Fitting an antibody to a loop and its flanking helices

A loop on a protein surface poses a mixed chemical problem. Its exposed backbone and hydroxyl groups need hydrogen-bond partners once water is displaced, while its nonpolar side chains are best covered by other nonpolar groups. A binder has to supply both within a small space. Our target is the DNA binding domain-containing protein of the methylated-DNA-[protein]-cysteine S-methyltransferase family shown below, and our binder is an antibody Fv. Every structure and binding outcome discussed here is computed, not measured.

Target sequence: MEQGTFTDQVYQVVARIPYGRVATYGQIAFFIGAPRSARQVGNALSHTPSFLSLPCHRVVNRLGRTAPGWTEQRRLLEGEGVSFRENGTVDLARSLWRPEE

Starting antibody: VH: QVQLVQSGAEVKKPGASVKVSCRASGYDFVLHSYSWVRQAPGQGLEWMGWIKVSSSRTDYSQKLQGRVTMTTDTSTNTVYMELRTLQSDDTAVYYCARMYGSLDPSDPDYYSFVWGQGTTVTVSS VL: DVVMTQSPLSLPVTLGQPASISCRSSQSLYSSLLGNALNWFQQGPGQSPRRLIYKASNRDSGVPDRFSGSGSGTDFTLKISRVEAEDVGVYYCMQLLHSPETFGGGTKVEIK

Co-folded model of the target and the binder:
């Protein structure tokens, strides 16, 4: 897969994450047909063009952890109704995006 | 209509810091990114950096790295730019600009780019 | 950094005559997802910049049809078919594809 095509697909999937839901880096990689590329998903999101508006705050790791050093991410998610467990991770059972149909 | 309202003019001495605010109207603050651009008297536009609210990521011009910090306050829909260790050549009009690019061309804000009114910062001894 | 080179730097023009401004980038501004990520801005004396053109050729809302943008990749042009007095000011191109975002040096349009 060409690097530019992969990055474009990442952006298209992330743009569709609904308000109040989260997706994992691995889930996004799976949706674009590159299930072993979760790190590359993270890299693509870190280089999003400045003008392109994506709900990057709705992306968490496979354990539901927010990005290290991004203290506002949890507040943004809680403002959308996303639940956190006592250990500081998103309650994925309640909040994971499950695109069907 | 989105409006960006910046804080008022400032006069500073060399070595001081300035923090300029830029308040955005509207409920989509989190989905936008903001650039700061300055213009010294009689000069062109100089990009200073940007902040993307949804990712909390910043990218600063290399010339200003270490002296500039951009932050947001989502409770007031406000973006801040702080420039430290001011020198006389930092005298300029400082603009914030809101950027929005949607992947959905039916979005009424598809590829919008809105400038604030500018804030004059004068650094003199 | 992507270098944006505008020409001419100064463009005196007779009222009612056409004007043409060139902008060249040191790297391609084309993206298959995002198109040609090139904006044109107009800045009147003492005013904030105003966007005229986005994605190289699309007029922004409220921009008169005498303004048009063209080009792709590395070479771009802004044209004013008939210059009016209100068109006086400095025009800047800006690329948005490569970080850091960069501006051209500006073209000052004056009525002679």
């Amino acid at each position: 897969m060409e690097q530019g095509t992969f990055t474009d697909q990442v952006y298209q999937v992330v743009a569709r994450i609904p308000y109040g839901r989260v997706a994992t880096y691995g889930q996004i990689a799976f949706f674009i047909g590159a299930p072993r590329s979760a790190r590359q998903v993270g890299n693509a999101l870190s280089h999003t063009p400045s003008f392109l508006s994506l709900p990057c705050h709705r992306v968490v790791n496979r354990l539901g952890r927010t990005a290290p050093g991004w203290t506002e991410q949890r507040r943004l998610l809680e403002g959308e109704g996303v639940s956190f467990r006592e250990n500081g991770t998103v309650d994925l059972a309640r909040s994971l995006w499950r695109p069907e149909e | 209509q989105v409006q960006l309202v910046q804080s008022g003019a400032e006069v500073k001495k060399p070595g001081a810091s300035v923090k300029v605010s830029c308040r955005a109207s509207g409920y989509d603050f989190v989905l936008h990114s903001y650039s700061w651009v300055r213009q010294a008297p009689g000069q062109g536009l100089e990009w200073m950096g940007w902040i993307k609210v949804s990712s909390s990521r910043t990218d600063y011009s290399q010339k200003l790295q270490g002296r500039v910090t951009m932050t947001t306050d989502t409770s007031t829909n406000t973006v801040y730019m702080e420039l430290r260790t001011l020198q006389s050549d930092d005298t300029a009009v400082y603009y914030c600009a809101r950027m929005y690019g949607s992947l959905d061309p039916s979005d009424p804000d598809y590829y919008s780019f809105v400038w604030g009114q500018g804030t004059t910062v004068t650094v003199s001894s | 950094d992507v270098v944006m080179t505008q020409s001419p730097l100064s463009l005196p023009v007779t009222l009612g005559q056409p004007a043409s401004i060139s902008c060249r980038s040191s790297q391609s501004l084309y993206s298959s997802l995002l198109g040609n990520a090139l904006n044109w801005f107009q800045q009147g004396p003492g005013q904030s910049p105003r966007r005229l053109i986005y994605k190289a050729s699309n007029r922004d809302s409220g921009v008169p049809d005498r303004f048009s943008g063209s080009g792709s990749g590395t070479d771009f042009t802004l044209k004013i078919s008939r210059v009016e007095a209100e068109d006086v000011g400095v025009y800047y191109c800006m690329q948005l594809l490569h970080s850091p975002e960069t501006f051209g040096g500006g073209t000052k349009v004056e009525i002679k």

Binder residues carry HC or LC, for heavy or light chain, and residues without a prefix belong to the target. Numbering runs sequentially along each chain and follows no antibody scheme.

The site includes the loop from T48 to L54, a helix bearing D8, Y11, Q12 and A15, and a further patch around S46, H57, W70 and L76. Each step makes one substitution in the parent, meaning the best design so far. At first this is the starting antibody.

The first step, HC R57L in CDR-H2, leaves the predicted hold on the target as it was. Arginine rests against S46, and leucine does the same, which suggests that this contact needs no positive charge. The parent keeps arginine.

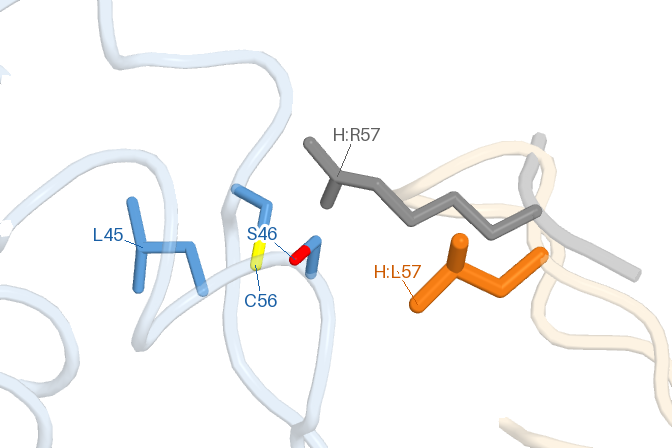
HC R57L near target L45, S46 and C56, with the old side chain gray, the new one orange and target residues blue. These views use one predicted model apiece and draw its polar contacts as dashes; the text goes by what most predictions agree on, which may be fewer bonds.

The HC S55W variant, also in CDR-H2, is predicted to bind about equally well. Serine touches only W70, whereas the broad indole also reaches L45, S46 and C56. Meanwhile HC K52 stops packing against S50, which may offset the added surface. More contact need not mean a better design, and serine stays.

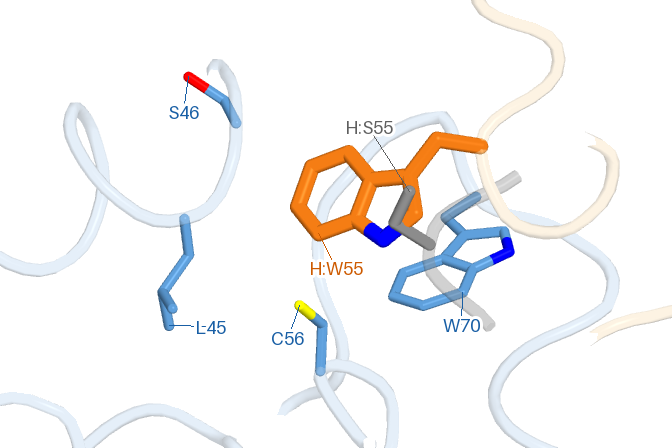
HC S55W beside target L45, S46, C56 and W70.

With LC E101W in CDR-L3, the hold is expected to loosen. Glutamate hydrogen-bonds to S50, but the tryptophan variant cannot be placed on the target with confidence. A bulky ring is probably a poor replacement for a carboxylate facing a serine, and the substitution is dropped.

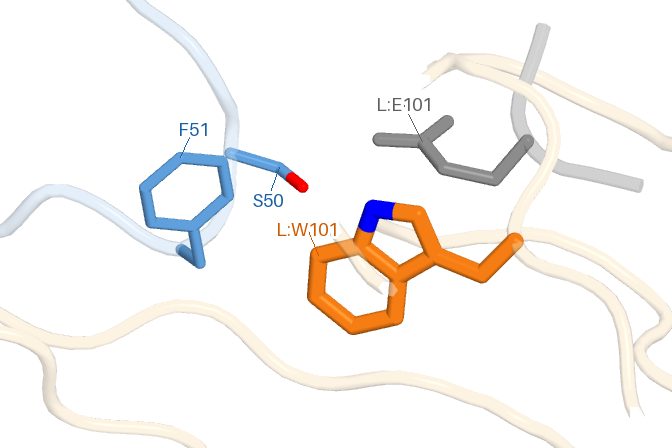
LC E101W with target S50 and F51.

LC L96T, in the same CDR, leaves modelled binding about level with the parent. Leucine lies against the ring of F51, and the smaller, partly polar threonine keeps that contact. The full length of leucine seems unnecessary, but with no gain the parent is unchanged.

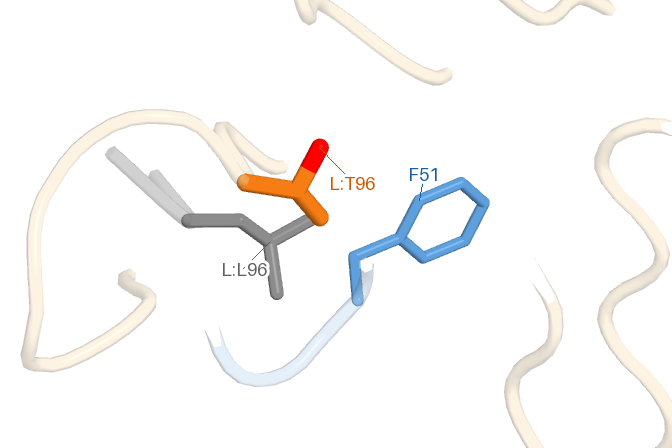
LC L96T next to target F51.

The HC R57S variant is expected to bind about as well as the parent. Serine gives up the contact with S46 and finds no lasting replacement. Together with the leucine result, this suggests that the position contributes little in this parent, which is retained.

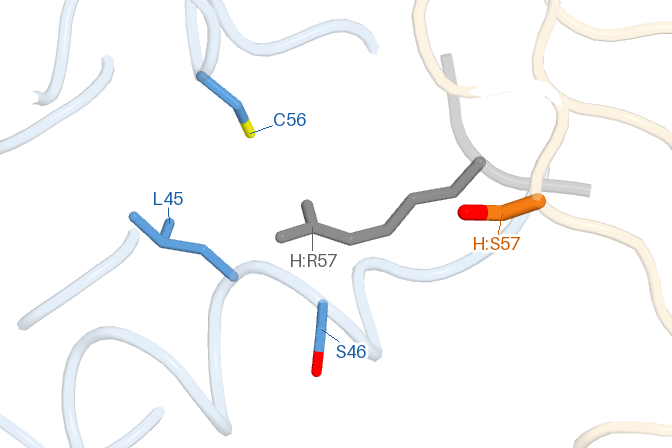
HC R57S near target L45, S46 and C56.

When CDR-H3 carries HC L103S, the predicted hold weakens. Leucine covers A15 and L52, bridging the helix and the loop, and without it the model finds no reliable arrangement of the complex. Serine is presumably too short and polar to cover these two nonpolar side chains. Leucine stays.

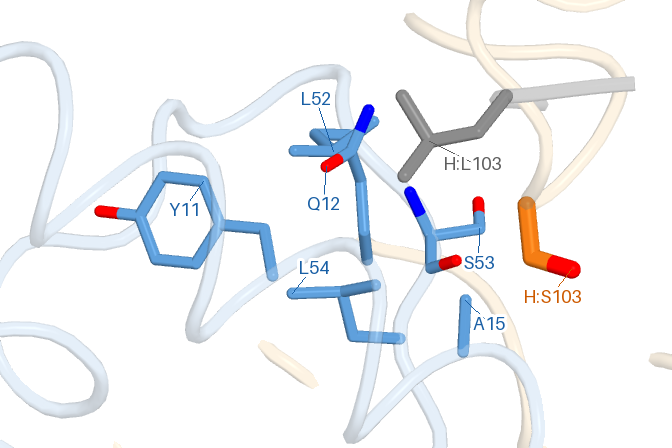
HC L103S overlaid on the parent's pose, with target Y11, Q12, A15, L52, S53 and L54.

HC G101W, also in CDR-H3, makes the computed hold looser. The glycine hydrogen-bonds to F51 and S53, backbone to backbone, while the placement of the tryptophan variant is uncertain. Such bonds require the two main chains to approach closely, and glycine, having no side chain, permits this. An indole likely obstructs the approach or distorts the CDR, so glycine is kept.

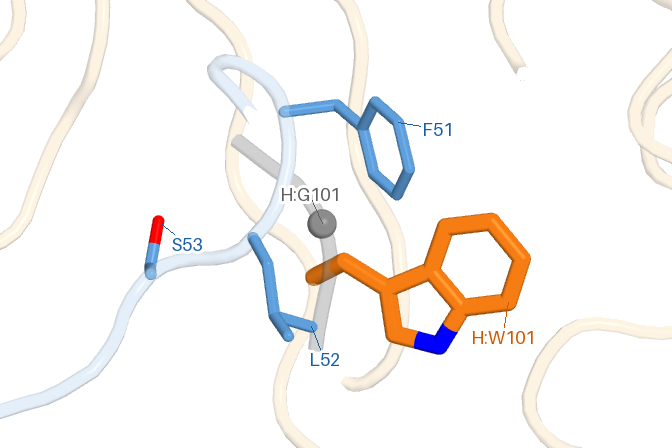
HC G101W beside target F51, L52 and S53.

The LC L33I variant, in CDR-L1, is expected to bind about equally. Leucine lies along the helix against D8, Y11 and Q12, and isoleucine keeps the first two contacts while losing the third. The helix seems to accept either aliphatic shape. The parent stands.

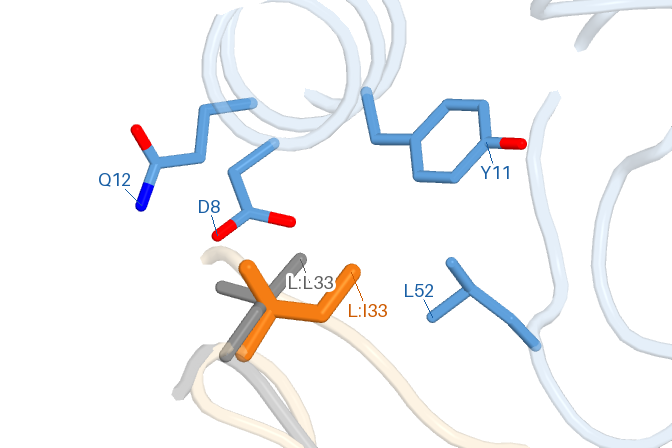
LC L33I with target D8, Y11, Q12 and L52.

With HC R57Y in place, the hold is predicted to loosen. Where arginine meets S46, tyrosine yields no dependable pose. Since leucine and serine are both tolerated, the rigid ring is a likelier culprit than the lost charge. A position that adds little can still do harm, and this substitution is set aside.

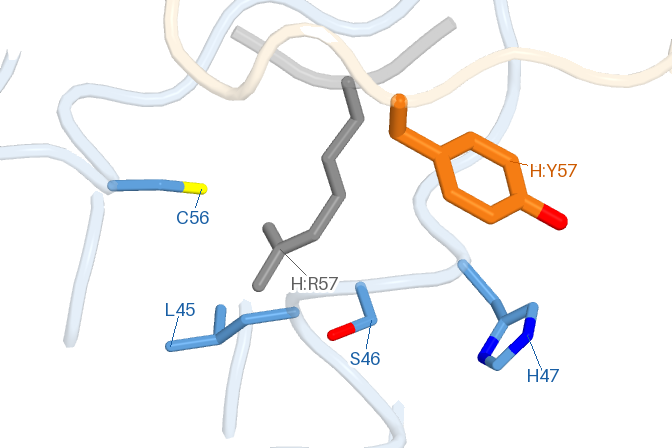
HC R57Y near target L45, S46, H47 and C56.

LC L96V leaves the predicted hold where it is. Valine touches F51 just as leucine and threonine do, so a compact side chain appears sufficient, with or without a hydroxyl. Leucine remains in the parent.

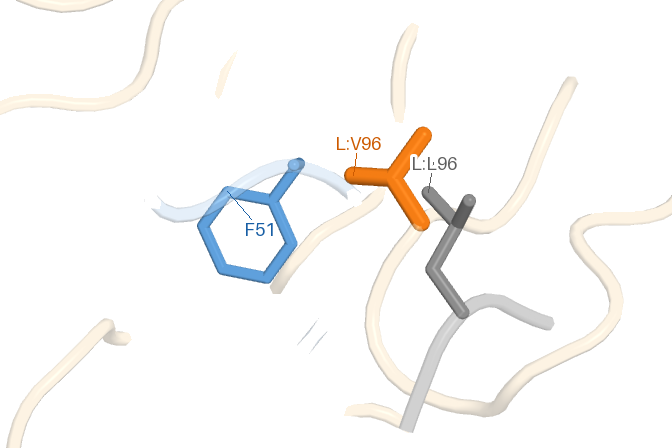
LC L96V next to target F51.

The LC E101D variant is predicted to bind better. Both acids hydrogen-bond to S50, so the contacts alone do not explain the gain. Aspartate is one methylene shorter, and it may position the carboxylate more comfortably or lose less freedom on binding. This variant becomes the parent.

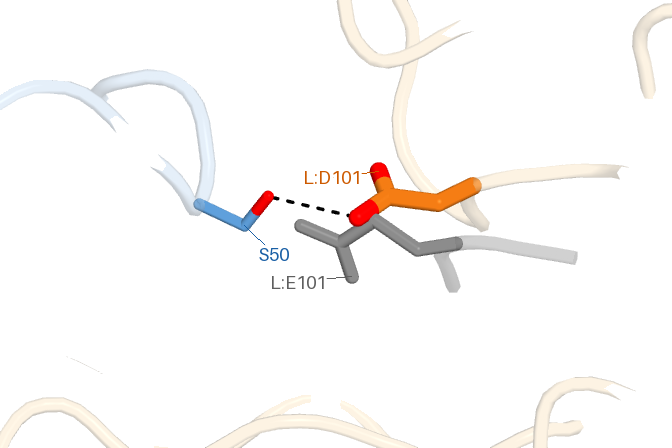
LC E101D facing target S50.

Adding LC L96W to this parent is expected to weaken the hold. Tryptophan, like leucine, contacts F51, and a new hydrogen bond appears elsewhere, between HC T74 and E72. Neither observation accounts for the loss. As the smaller residues are tolerated, one plausible reading is that the indole crowds F51 and shifts the fit. It is not carried forward.

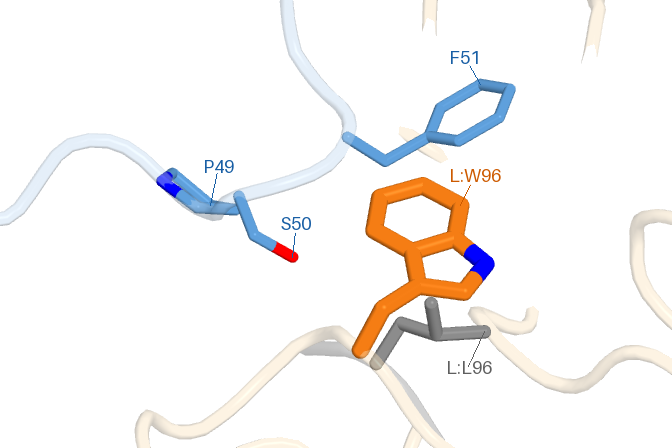
LC L96W with target P49, S50 and F51.

HC S33M, in CDR-H1, leaves the modelled hold far looser. The serine hydrogen-bonds to the backbone of S50, whereas methionine merely presses against that residue. HC K52 also loses its own bond to the S50 backbone. One substitution thus removes two polar links, probably leaving backbone covered but without partners. Serine is retained.

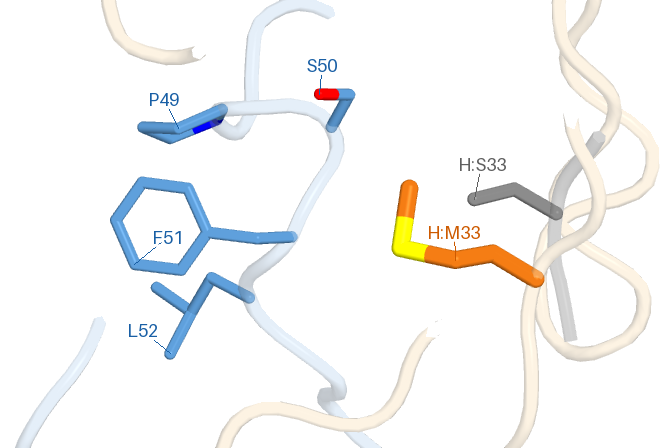
HC S33M beside target P49, S50, F51 and L52.

The LC L33R variant is predicted to bind worse. Arginine concentrates on D8, touching it and forming a salt bridge and a backbone hydrogen bond, but it gives up the contacts that leucine makes with Y11 and Q12. An exposed ion pair often gains little because both charges are already well solvated. Isoleucine keeps Y11 and is tolerated, so covering that ring may matter more than pairing with D8. Leucine stays.

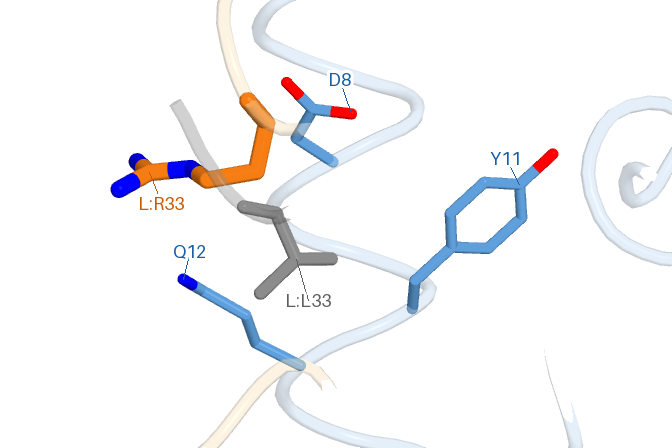
LC L33R with target D8, Y11 and Q12.

Given LC D101L, the hold is predicted to loosen sharply. Aspartate bonds to S50, which a leucine side chain cannot do, and the variant has no trustworthy docked position. Leucine is much closer to aspartate in size than tryptophan is, so the two losses at this position point to a need for polarity and not only a limit on bulk. Aspartate is kept.

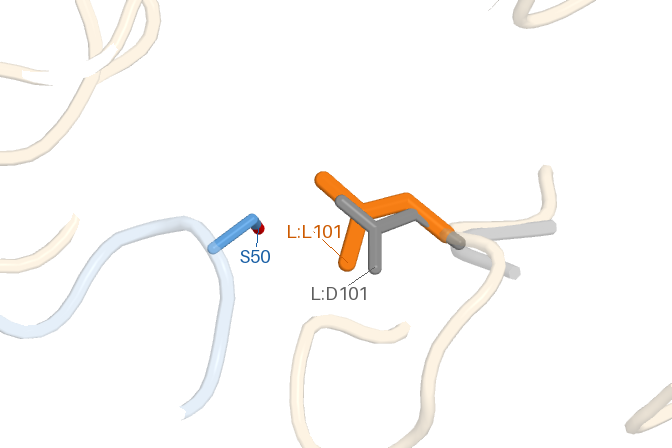
LC D101L overlaid on the parent's pose, with target S50.

HC S54I, in CDR-H2, makes the predicted hold tighter. In the parent, this serine has a backbone hydrogen bond with W70. Isoleucine lacks that bond and instead settles against H57, while HC R57 loses a contact with H47. Covering the histidine ring with a branched hydrocarbon appears to be worth more than what is surrendered. The new parent carries both LC E101D and HC S54I.

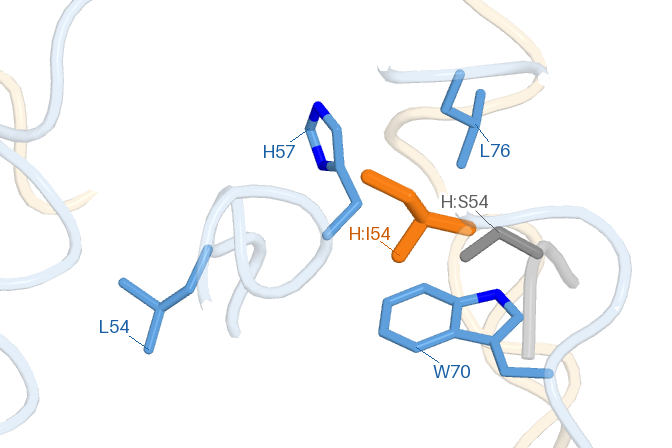
HC S54I among target L54, H57, W70 and L76.

The HC Y111W variant, in CDR-H3, is modelled as binding about equally. Either aromatic ring lies against F51. Elsewhere HC I54 gains a contact with L76 and HC L103 loses one with A15, changes that may roughly cancel. The parent keeps tyrosine.

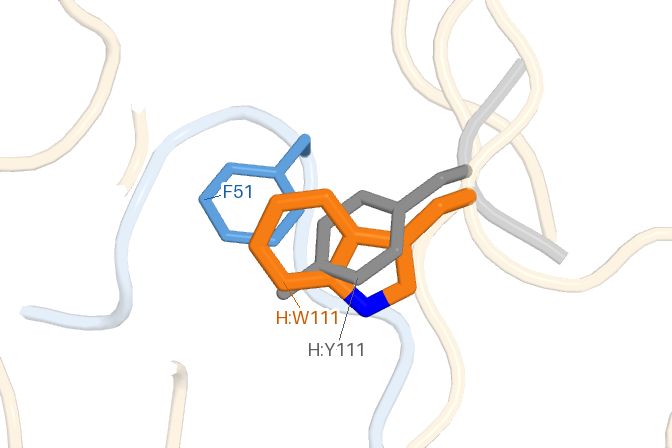
HC Y111W next to target F51.

With HC I54W, the hold is expected to become much weaker. Tryptophan leaves H57 for L54, C56 and W70, and HC S55 gains a backbone hydrogen bond with W70. However, HC R57 loses a hydrogen bond to T48, and even LC L34, on the other chain, loses touch with F51. Such a distant effect suggests that the oversized ring displaces the antibody as a whole. Isoleucine stays.

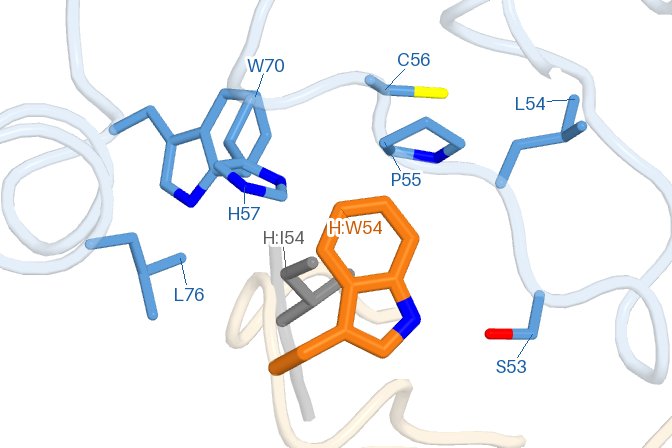
HC I54W among target S53, L54, P55, C56, H57, W70 and L76.

The best design overall is therefore HC S54I + LC E101D. It is predicted to bind far better than the starting antibody, although its modelled interface is only moderately certain.

Final antibody: VH: QVQLVQSGAEVKKPGASVKVSCRASGYDFVLHSYSWVRQAPGQGLEWMGWIKVISSRTDYSQKLQGRVTMTTDTSTNTVYMELRTLQSDDTAVYYCARMYGSLDPSDPDYYSFVWGQGTTVTVSS VL: DVVMTQSPLSLPVTLGQPASISCRSSQSLYSSLLGNALNWFQQGPGQSPRRLIYKASNRDSGVPDRFSGSGSGTDFTLKISRVEAEDVGVYYCMQLLHSPDTFGGGTKVEIK

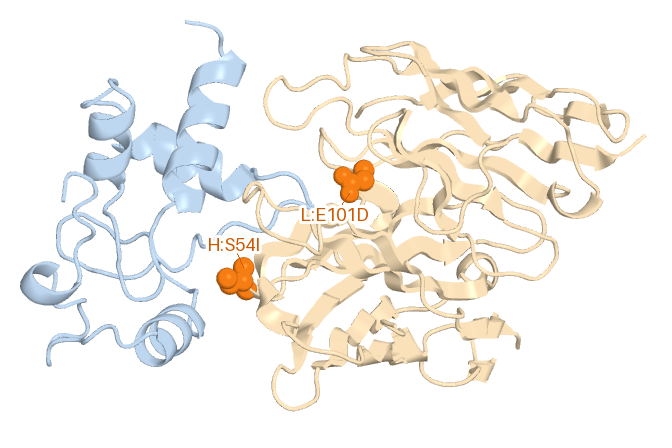
The whole final complex, with the target pale blue, the binder pale orange and the side chains at HC S54I and LC E101D as orange spheres.

What the predictions favor for this target is, first, close polar matching of the loop from P49 to S53. That means a small hydrogen-bonding side chain at HC S33, an unobstructed backbone at HC G101, and a short acid at LC D101 facing S50. HC K52 and HC L31 also bond to this loop, though neither is varied here.

Around that core, they favor moderately sized nonpolar side chains: HC L103 over Y11, A15 and L52, leucine or isoleucine at LC 33 along the helix, and isoleucine at HC 54 against H57. F51 is served by tyrosine or tryptophan at HC 111 and by leucine, valine or threonine at LC 96. HC 55 and HC 57 allow more latitude, with no gain from the replacements tried.

The predictions argue against replacing the hydrogen-bond partners of S50 with nonpolar residues, shrinking HC L103 to serine, or trading helix coverage at LC 33 for a salt bridge. They also disfavor large rings at HC 54, HC 57, HC 101, LC 96 and LC 101, even where a ring adds contacts.